Target, a DUF3795 domain-containing protein from Bacillota: MKFSEELIAPCGMNCGVCIAYLREKNKCCGCLSLGTNKQAHCNKCSIKFCDEHNRSEFTYCYECHKFPCSRIRKLEKRYVENYHVSLIENSTSISKYGFSEFIMNESEKWKCKNCGEVLCIHRNICLNCKEETNI

Starting nanobody (VHH), numbered sequentially along the chain: EVQLQESGGGLVQAGGSLRLSCAASGRTSSIYPMGWFRQAPGKEREFVAEIRVDSGTTYYADSVKGRFTISRDNAKNTVYLQMNSLKPEDTAVYYCAAGGRRRGGLKYWGQGTQVTVSS

Predicted starting complex, target first:
């Protein structure tokens, strides 16, 4: 099981644990891919396609002088409330410690304790072995 | 910035093969994915395949899986699209594409190379 820098979205989401990436049909290839097999809202994402990203040389929102902006804070609230994950903490960890350390920690965090497969942020069970998760 | 130049297109009979090449030049260190799109007359440009710079991971449109293979030579900043078992519906102008990690209008495009598959 591997995550890579390419799977980390500008907003701090690890696309490697997204249901759209993990599902068997119509798989999303990650937020940064050229392809269009993304969820409809991802193809029109107001964060990835904001004016700052269009004008800048940065890829990730933590590199933006406005970080964490209102769009990021709105998404953060939804993810903390619905999935108990902080995208701002992800971004801060990457900014402070780099992608290699972040990806190593993510690989352990999202590993199913029962079967070792990758867990999904959008579900309360392992997609492979069906054991309940507590992330 | 980045310039992309395709080559290798042409006329081929159904069931045949072609290999497309795309050479990248300029500021190539900022390129993250490289890939191919195609556009048949009167249709929208559609995704074909991509390869990731750091992982080498490949992705394919469902319509070409098992027939097309994308590969990369990092030393030459070149990607290849090996197209096997070609069908008339593969007829299109094939465009090389490269992305920085930026969105929307940040993609770089080649001029296109024609692939024509006759029955």
């Amino acid at each position: 099981m591997k995550f890579s820098e390419e799977l980390i979205a500008p907003c701090g989401m690890n696309c490697g644990v997204c249901i759209a990436y993990l599902r068997e049909k119509n798989k999303c290839c990650g937020c940064l891919s050229l392809g269009t097999n993304k969820q409809a809202h991802c193809n029109k994402c107001s964060i990835k396609f904001c004016d700052e990203h269009n004008r800048s040389e940065f890829t990730y929102c933590y590199e933006c002088h406005k970080f964490p902006c209102s769009r990021i804070r709105k998404l953060e609230k939804r993810y903390v409330e619905n999935y108990h994950v902080s995208l701002i903490e992800n971004s801060t960890s990457i900014s402070k410690y780099g992608f290699s350390e972040f990806i190593m920690n993510e690989s352990e965090k999202w590993k199913c304790k029962n079967c070792g497969e990758v867990l999904c942020i959008h579900r309360n069970i392992c997609l492979n072995c069906k054991e309940e998760t507590n992330i | 910035e980045v310039q992309l130049q395709e080559s290798g297109g042409g006329l081929v009979q159904a069931g045949g093969s072609l290999r497309l090449s795309c050479a990248a030049s300029g500021r190539t260190s900022s390129i993250y994915p490289m890939g191919w799109f195609r556009q048949a007359p009167g249709k929208e440009r559609e995704f074909v395949a991509e390869i990731r710079v750091d992982s080498g991971t490949t992705y394919y449109a469902d319509s070409v899986k098992g027939r097309f293979t994308i590969s990369r030579d990092n030393a030459k900043n070149t990607v290849y699209l090996q197209m096997n078992s070609l069908k008339p519906e593969d007829t299109a102008v094939y465009y090389c594409a490269a992305g920085g990690r930026r969105r929307g209008g940040l993609k770089y495009w080649g001029q296109g190379t024609q692939v024509t598959v006759s029955s």

All structures and binding effects below were predicted by computation, not measured.

## Design 1: A98V, R103I

In the binder's CDR3, A98 grazed target L34 and R103 grazed target N54. The A98V, R103I variant, built from the starting sequence, was predicted to bind neither more strongly nor more weakly. The pose shifted, V98 still only grazed L34, and I103 found no steady partner, so the added hydrophobic surface apparently went unused. The start remained the current lead.

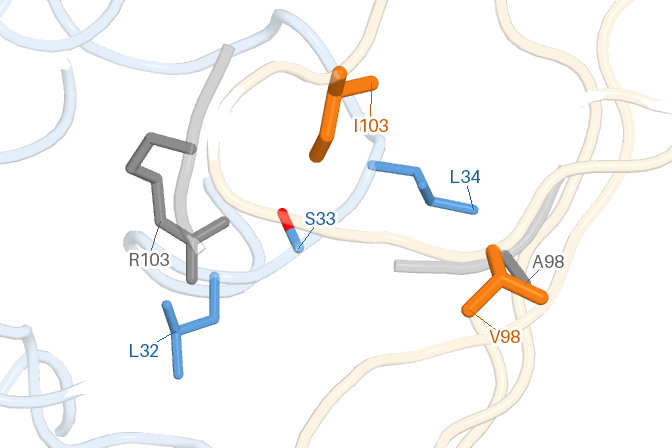
R103I and A98V near target L32, S33 and L34 (blue), with old side chains gray, new ones orange, and the old binder overlaid on the new pose. Only one of the repeated predictions is pictured each time, with dashes for its possible hydrogen bonds; the text follows the consensus of the predictions, so the two can differ.

## Design 2: G99L, G104V

CDR3 glycines G99 and G104 just reached target L34 and F49, respectively. G99L with G104V was favorable for predicted binding and became the current lead. L99 lay against target L32 and S33, and V104 against L32, H53 and T59. Binder A97 also gained contact with target L34, and binder R102 a salt bridge to E63. The side chains probably filled space around target L32, though their contributions were not separated.

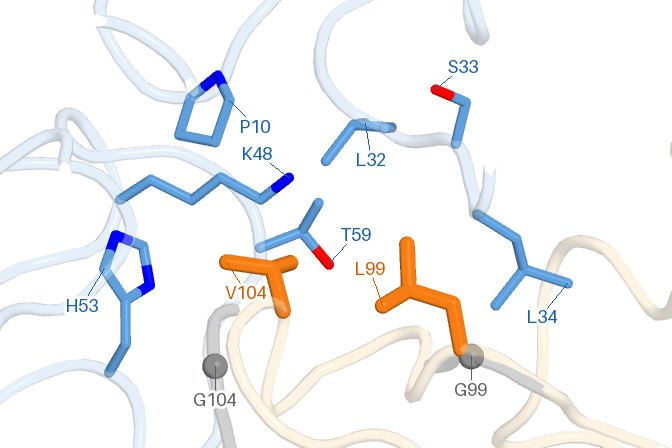
G104V and G99L near target L32, S33, H53 and T59, with the old binder overlaid on the new pose.

## Design 3: Y59F

Y59 in CDR2 rested against target Y21 and C29. The computed outcome of Y59F for target engagement was essentially no change, and it was not kept. F59 retained both contacts, suggesting that the hydroxyl contributed little.

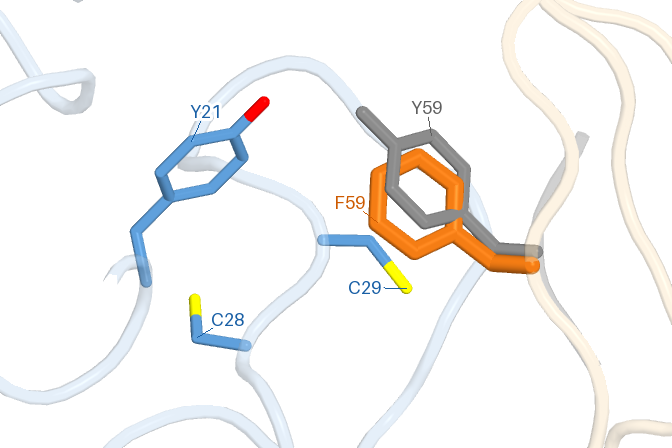
Y59F beside target Y21, C28 and C29.

## Design 4: R52F

R52 in CDR2 lay against target E6, formed a salt bridge with it, and hydrogen-bonded to the target's C29 backbone. Built from the current lead, the R52F variant was the stronger predicted binder and replaced it. F52 covered target E6, L32 and S33, while binder E50 traded a hydrogen bond to the target's G35 backbone for one to S33. Burying a ring against this partly nonpolar patch may have been worth more than arginine's polar bonds, which compete with water.

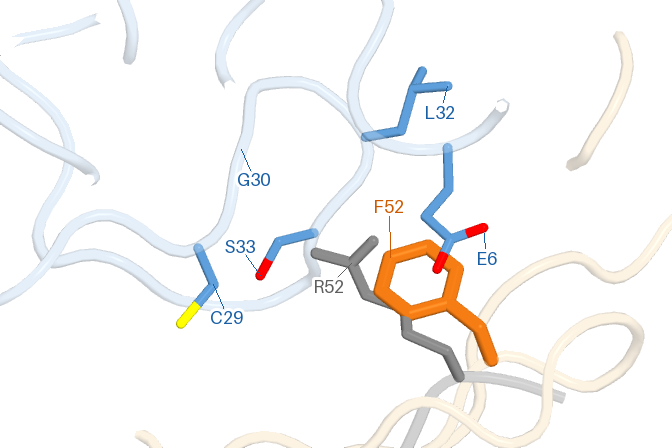
R52F with target E6, C29, L32 and S33.

## Design 5: R27Y, G35V, R102T

In CDR1, R27 formed a salt bridge with target E57, and G35 grazed target L34. R102 in CDR3 contacted target E57 and F58, hydrogen-bonded to both backbones, and paired with E63. Together, R27Y, G35V and R102T were strongly unfavorable for modelled binding and were dropped. In a shifted pose, V35 met target L34, but Y27 had no steady contact and T102 touched only N54. Losing the links to the target's acidic residues was a plausible cause, as was crowding at L34.

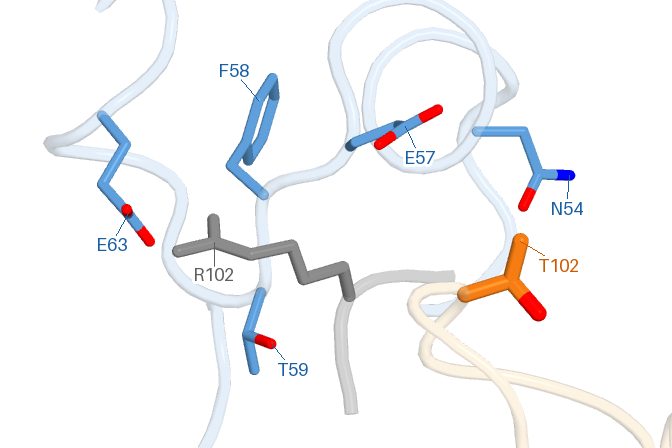
R102T with target N54, E57, F58 and E63.

## Design 6: P33Y

P33 in CDR1 sat against target L34. The predicted outcome of P33Y was a large loss of engagement, so proline stayed. The binder could no longer be placed reliably, leaving no new contacts to interpret. Tyrosine was probably too bulky for this spot.

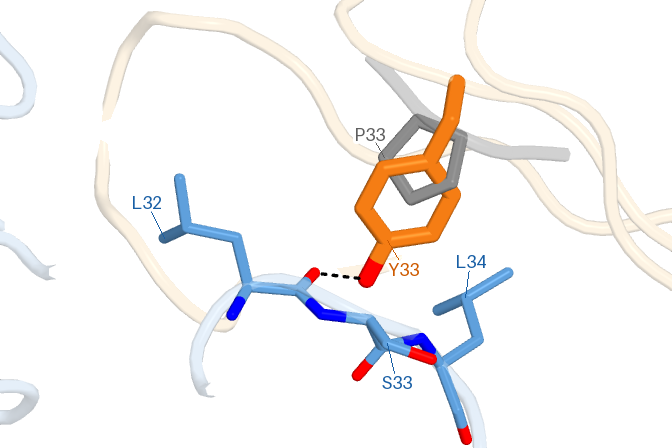
P33Y with target L32, S33 and L34.

## Design 7: G105S

G105 in CDR3 lightly touched target K48 and F49. The G105S variant was predicted to be neither stronger nor weaker than the current lead and was set aside. S105 contacted target F49 and hydrogen-bonded to N54, while binder L99 lost target L34. These changes may have cancelled out.

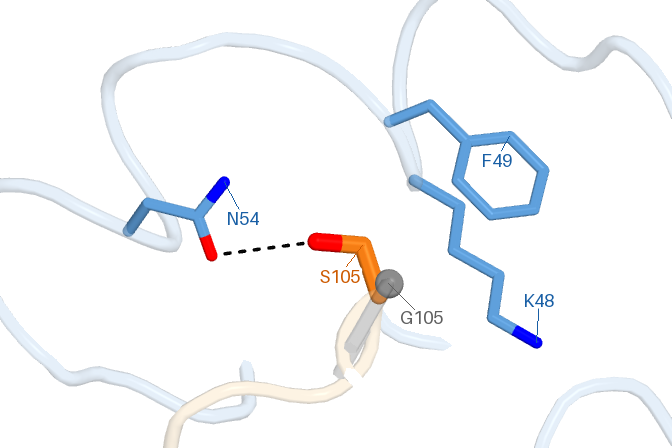
G105S beside target K48, F49 and N54.

## Design 8: Y59V, K107T

Binder Y59 contacted target Y21 and C29, by now also hydrogen-bonding to Y21, and K107 in CDR3 leaned on target L34. Y59V with K107T was neutral for computed binding and was not kept. V59 retained only C29, T107 scarcely reached L34, and binder L99 lost its L34 contact. The lost contacts appeared dispensable.

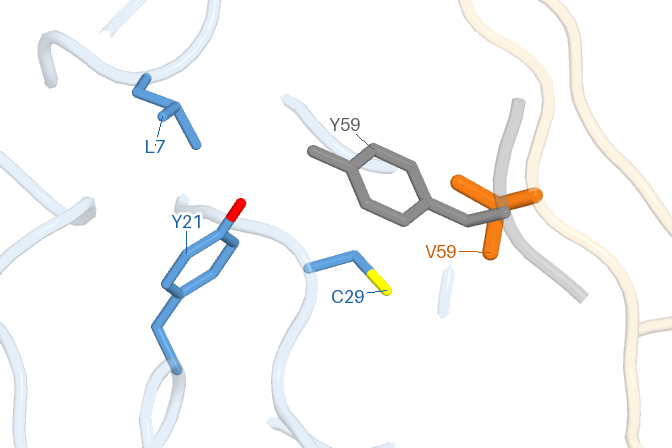
Y59V with target L7, Y21 and C29.

## Design 9: P33L, Y59F

Binder P33 rested on target L34, and binder Y59 on target Y21 and C29. The modelled outcome of P33L with Y59F was a loss, and the current lead stood. L33 touched target S33 and L34, and F59 kept only C29. Binder F52 and L99 lost target S33 and L32, respectively. Since Y59F alone had been neutral in an earlier background, the likelier cause was leucine disturbing the neighboring contacts.

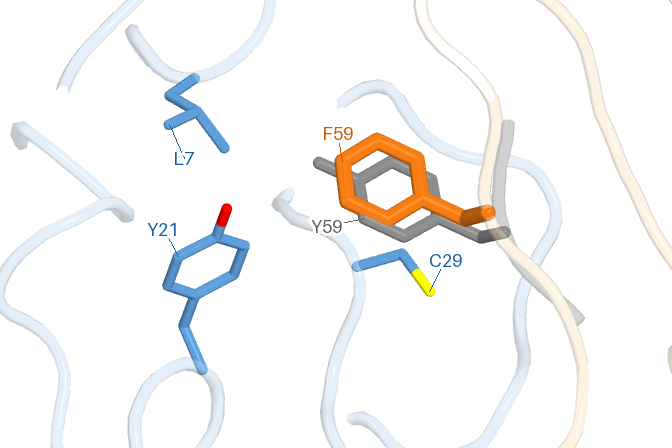
Y59F with target L7, Y21 and C29.

## Design 10: S55K, A98W

S55 in CDR2 hydrogen-bonded to target E6, and A98 in CDR3 grazed target L34. Built from the current lead, the S55K, A98W variant was the weaker predicted binder and was discarded. K55 hardly reached E6 and formed no salt bridge, while W98 made no better contact with L34. Either the lost hydrogen bond or poorly accommodated tryptophan bulk could have been responsible.

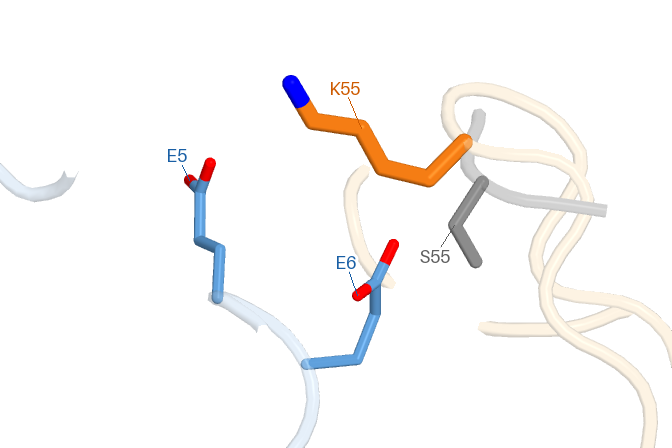
S55K near target E5 and E6.

## Design 11: D54K

D54 in CDR2 had no steady target contact in the current lead. D54K was favorable for predicted binding and was carried forward. K54 formed a salt bridge with target E5, and binder I31 gained contacts with E5 and E6, although some CDR3 contacts were lost. Reversing the charge beside these two glutamates probably turned repulsion into attraction.

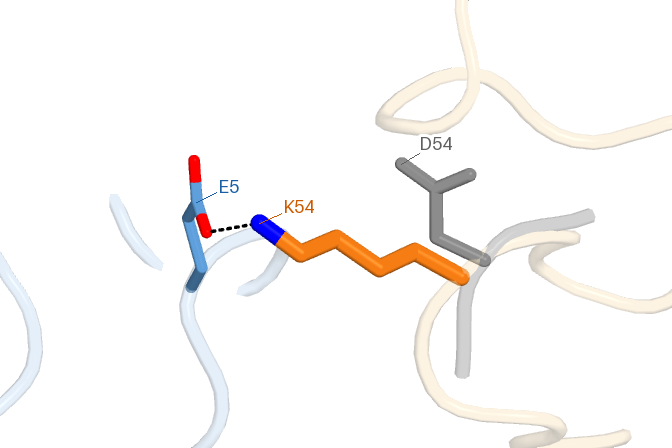
D54K beside target E5.

## Design 12: R27E, R103S

Binder R27 paired with target E57, and binder R103 lay along target N54. The computed outcome of R27E with R103S was a loss of engagement, and neither was kept. E27 had no steady partner, and S103 only brushed target H53 and N54. Because R103 had been replaced without apparent cost in design 1, the broken salt bridge was the likelier explanation.

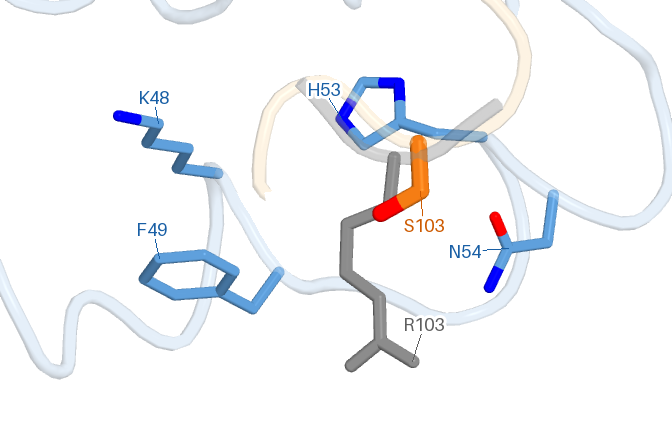
R103S with target K48, F49, H53 and N54.

## Design 13: G35E, L99A, V104T

Binder G35 grazed target L34, while in CDR3, L99 rested on that same leucine and V104 on target K48. The combination of G35E, L99A and V104T was strongly unfavorable for predicted binding and was dropped. No reliable binding pose emerged. A charge beside L34, a shortened hydrophobic side chain and a new hydroxyl could each have undermined the nonpolar interface.

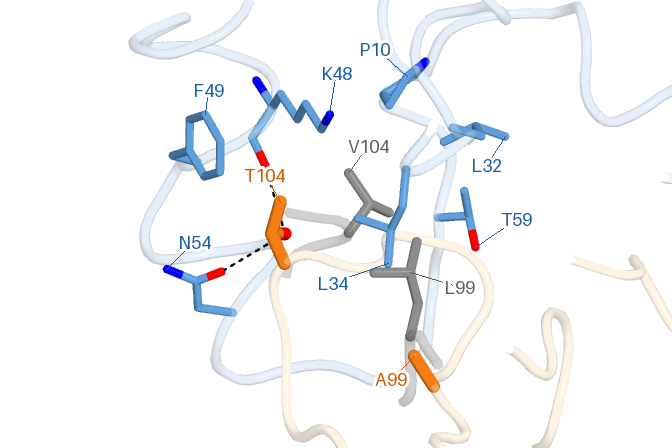
V104T and L99A with target L32, L34, K48 and T59.

## Design 14: R27D, P33V, V104W

Binder R27 paired with target E57, P33 contacted target L32, S33 and L34, and V104 touched target K48. The modelled outcome of R27D, P33V and V104W was a loss, leaving the current lead unchanged. W104 spread across target L32, K48, H53 and T59, but D27 had no steady contact and V33 kept only L34. The CDR1 losses may have outweighed anything the tryptophan added.

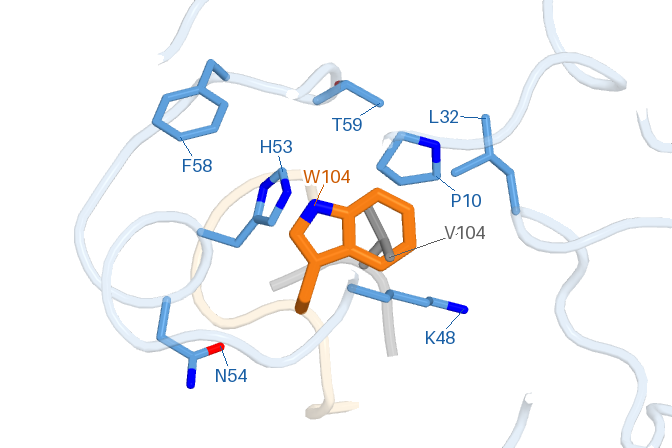
V104W with target L32, K48, H53 and T59.

## Design 15: M34I

M34 in CDR1 made only marginal contact with target L34. The M34I variant was predicted to bind about as well as the current lead and was not adopted. I34 was equally peripheral, consistent with this side chain usually facing the nanobody's own core.

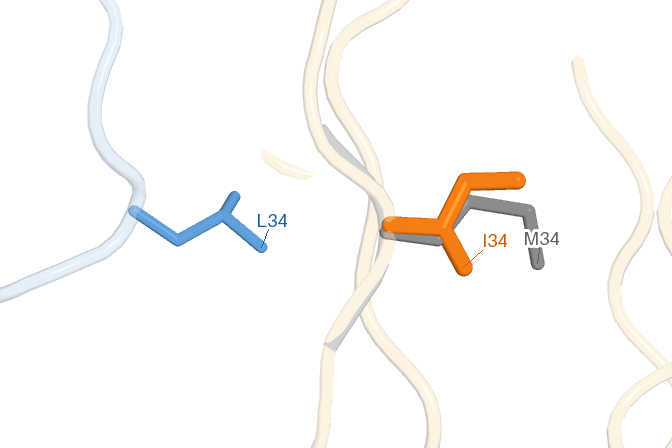
Binder M34I near target L34.

## Design 16: Y32I, R102Y, R103N

Y32 in CDR1 contacted and hydrogen-bonded to target T59. In CDR3, R102 by now only brushed target H53 and N54, and R103 lay against N54. Together, Y32I, R102Y and R103N were favorable for predicted binding and gave a new current lead.

I32 met target L32, and N103 kept the N54 contact. Y102 lay against target E57 and F58 and formed a backbone-to-backbone hydrogen bond with N54. Binder L99 regained target L32, and the R101 backbone regained a hydrogen bond to target T59, although binder I31 lost E5 and E6. A closer fit around target L32 and F58 probably helped, but no single substitution could be credited.

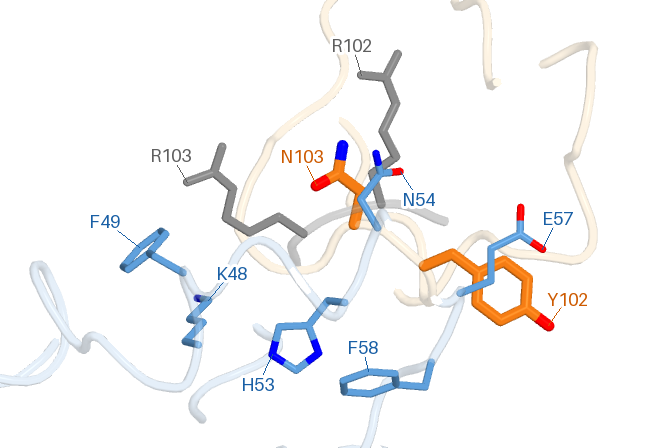
R102Y and R103N with target H53, N54, E57 and F58.

## Resulting sequence

Design 16 was the best overall, with predicted binding far better than at the start. It carried Y32I, R52F, D54K, G99L, R102Y, R103N and G104V.

Final sequence: EVQLQESGGGLVQAGGSLRLSCAASGRTSSIIPMGWFRQAPGKEREFVAEIFVKSGTTYYADSVKGRFTISRDNAKNTVYLQMNSLKPEDTAVYYCAALGRYNVGLKYWGQGTQVTVSS

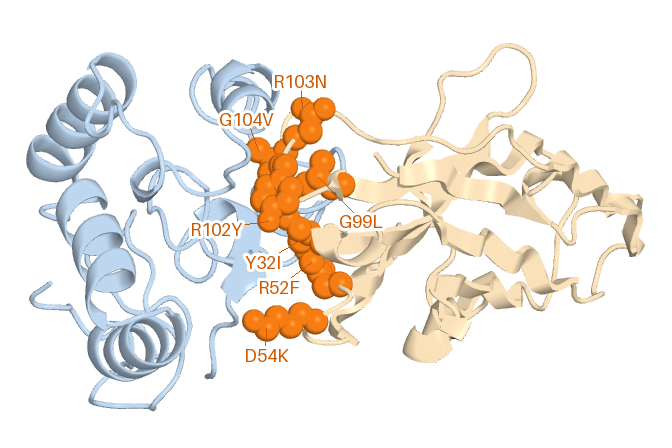
The final complex, with the target pale blue, the binder pale orange, and side chains that differ from the start as orange spheres.

## What the predictions favored

The predictions favored nonpolar coverage of the target's L32–S33–L34 loop. Binder P33, F37, F47, A97 and K107 surrounded L34, while I32, F52, L99 and V104 covered L32, and binder E50 hydrogen-bonded to the loop. Phenylalanine at 52 helped on its own; aliphatic side chains at 32, 99 and 104 were supported only in combinations. Binder F37, F47, E50 and A97 were never varied.

Around this center, the models favored lysine at binder position 54 facing target E5. Less directly, they supported a small hydrogen-bonding residue at 55 for target E6, arginine at 27 for target E57, and tyrosine at 102 against target E57 and F58. Binder positions 34, 59, 103, 105 and 107 tolerated at least some change.

The predictions argued against replacing binder P33, particularly with a bulky ring. Every design that removed binder R27 or gave binder G35 a side chain also fared worse, as did the one that reduced hydrophobicity at 99 and 104, although none of these changes was tested alone.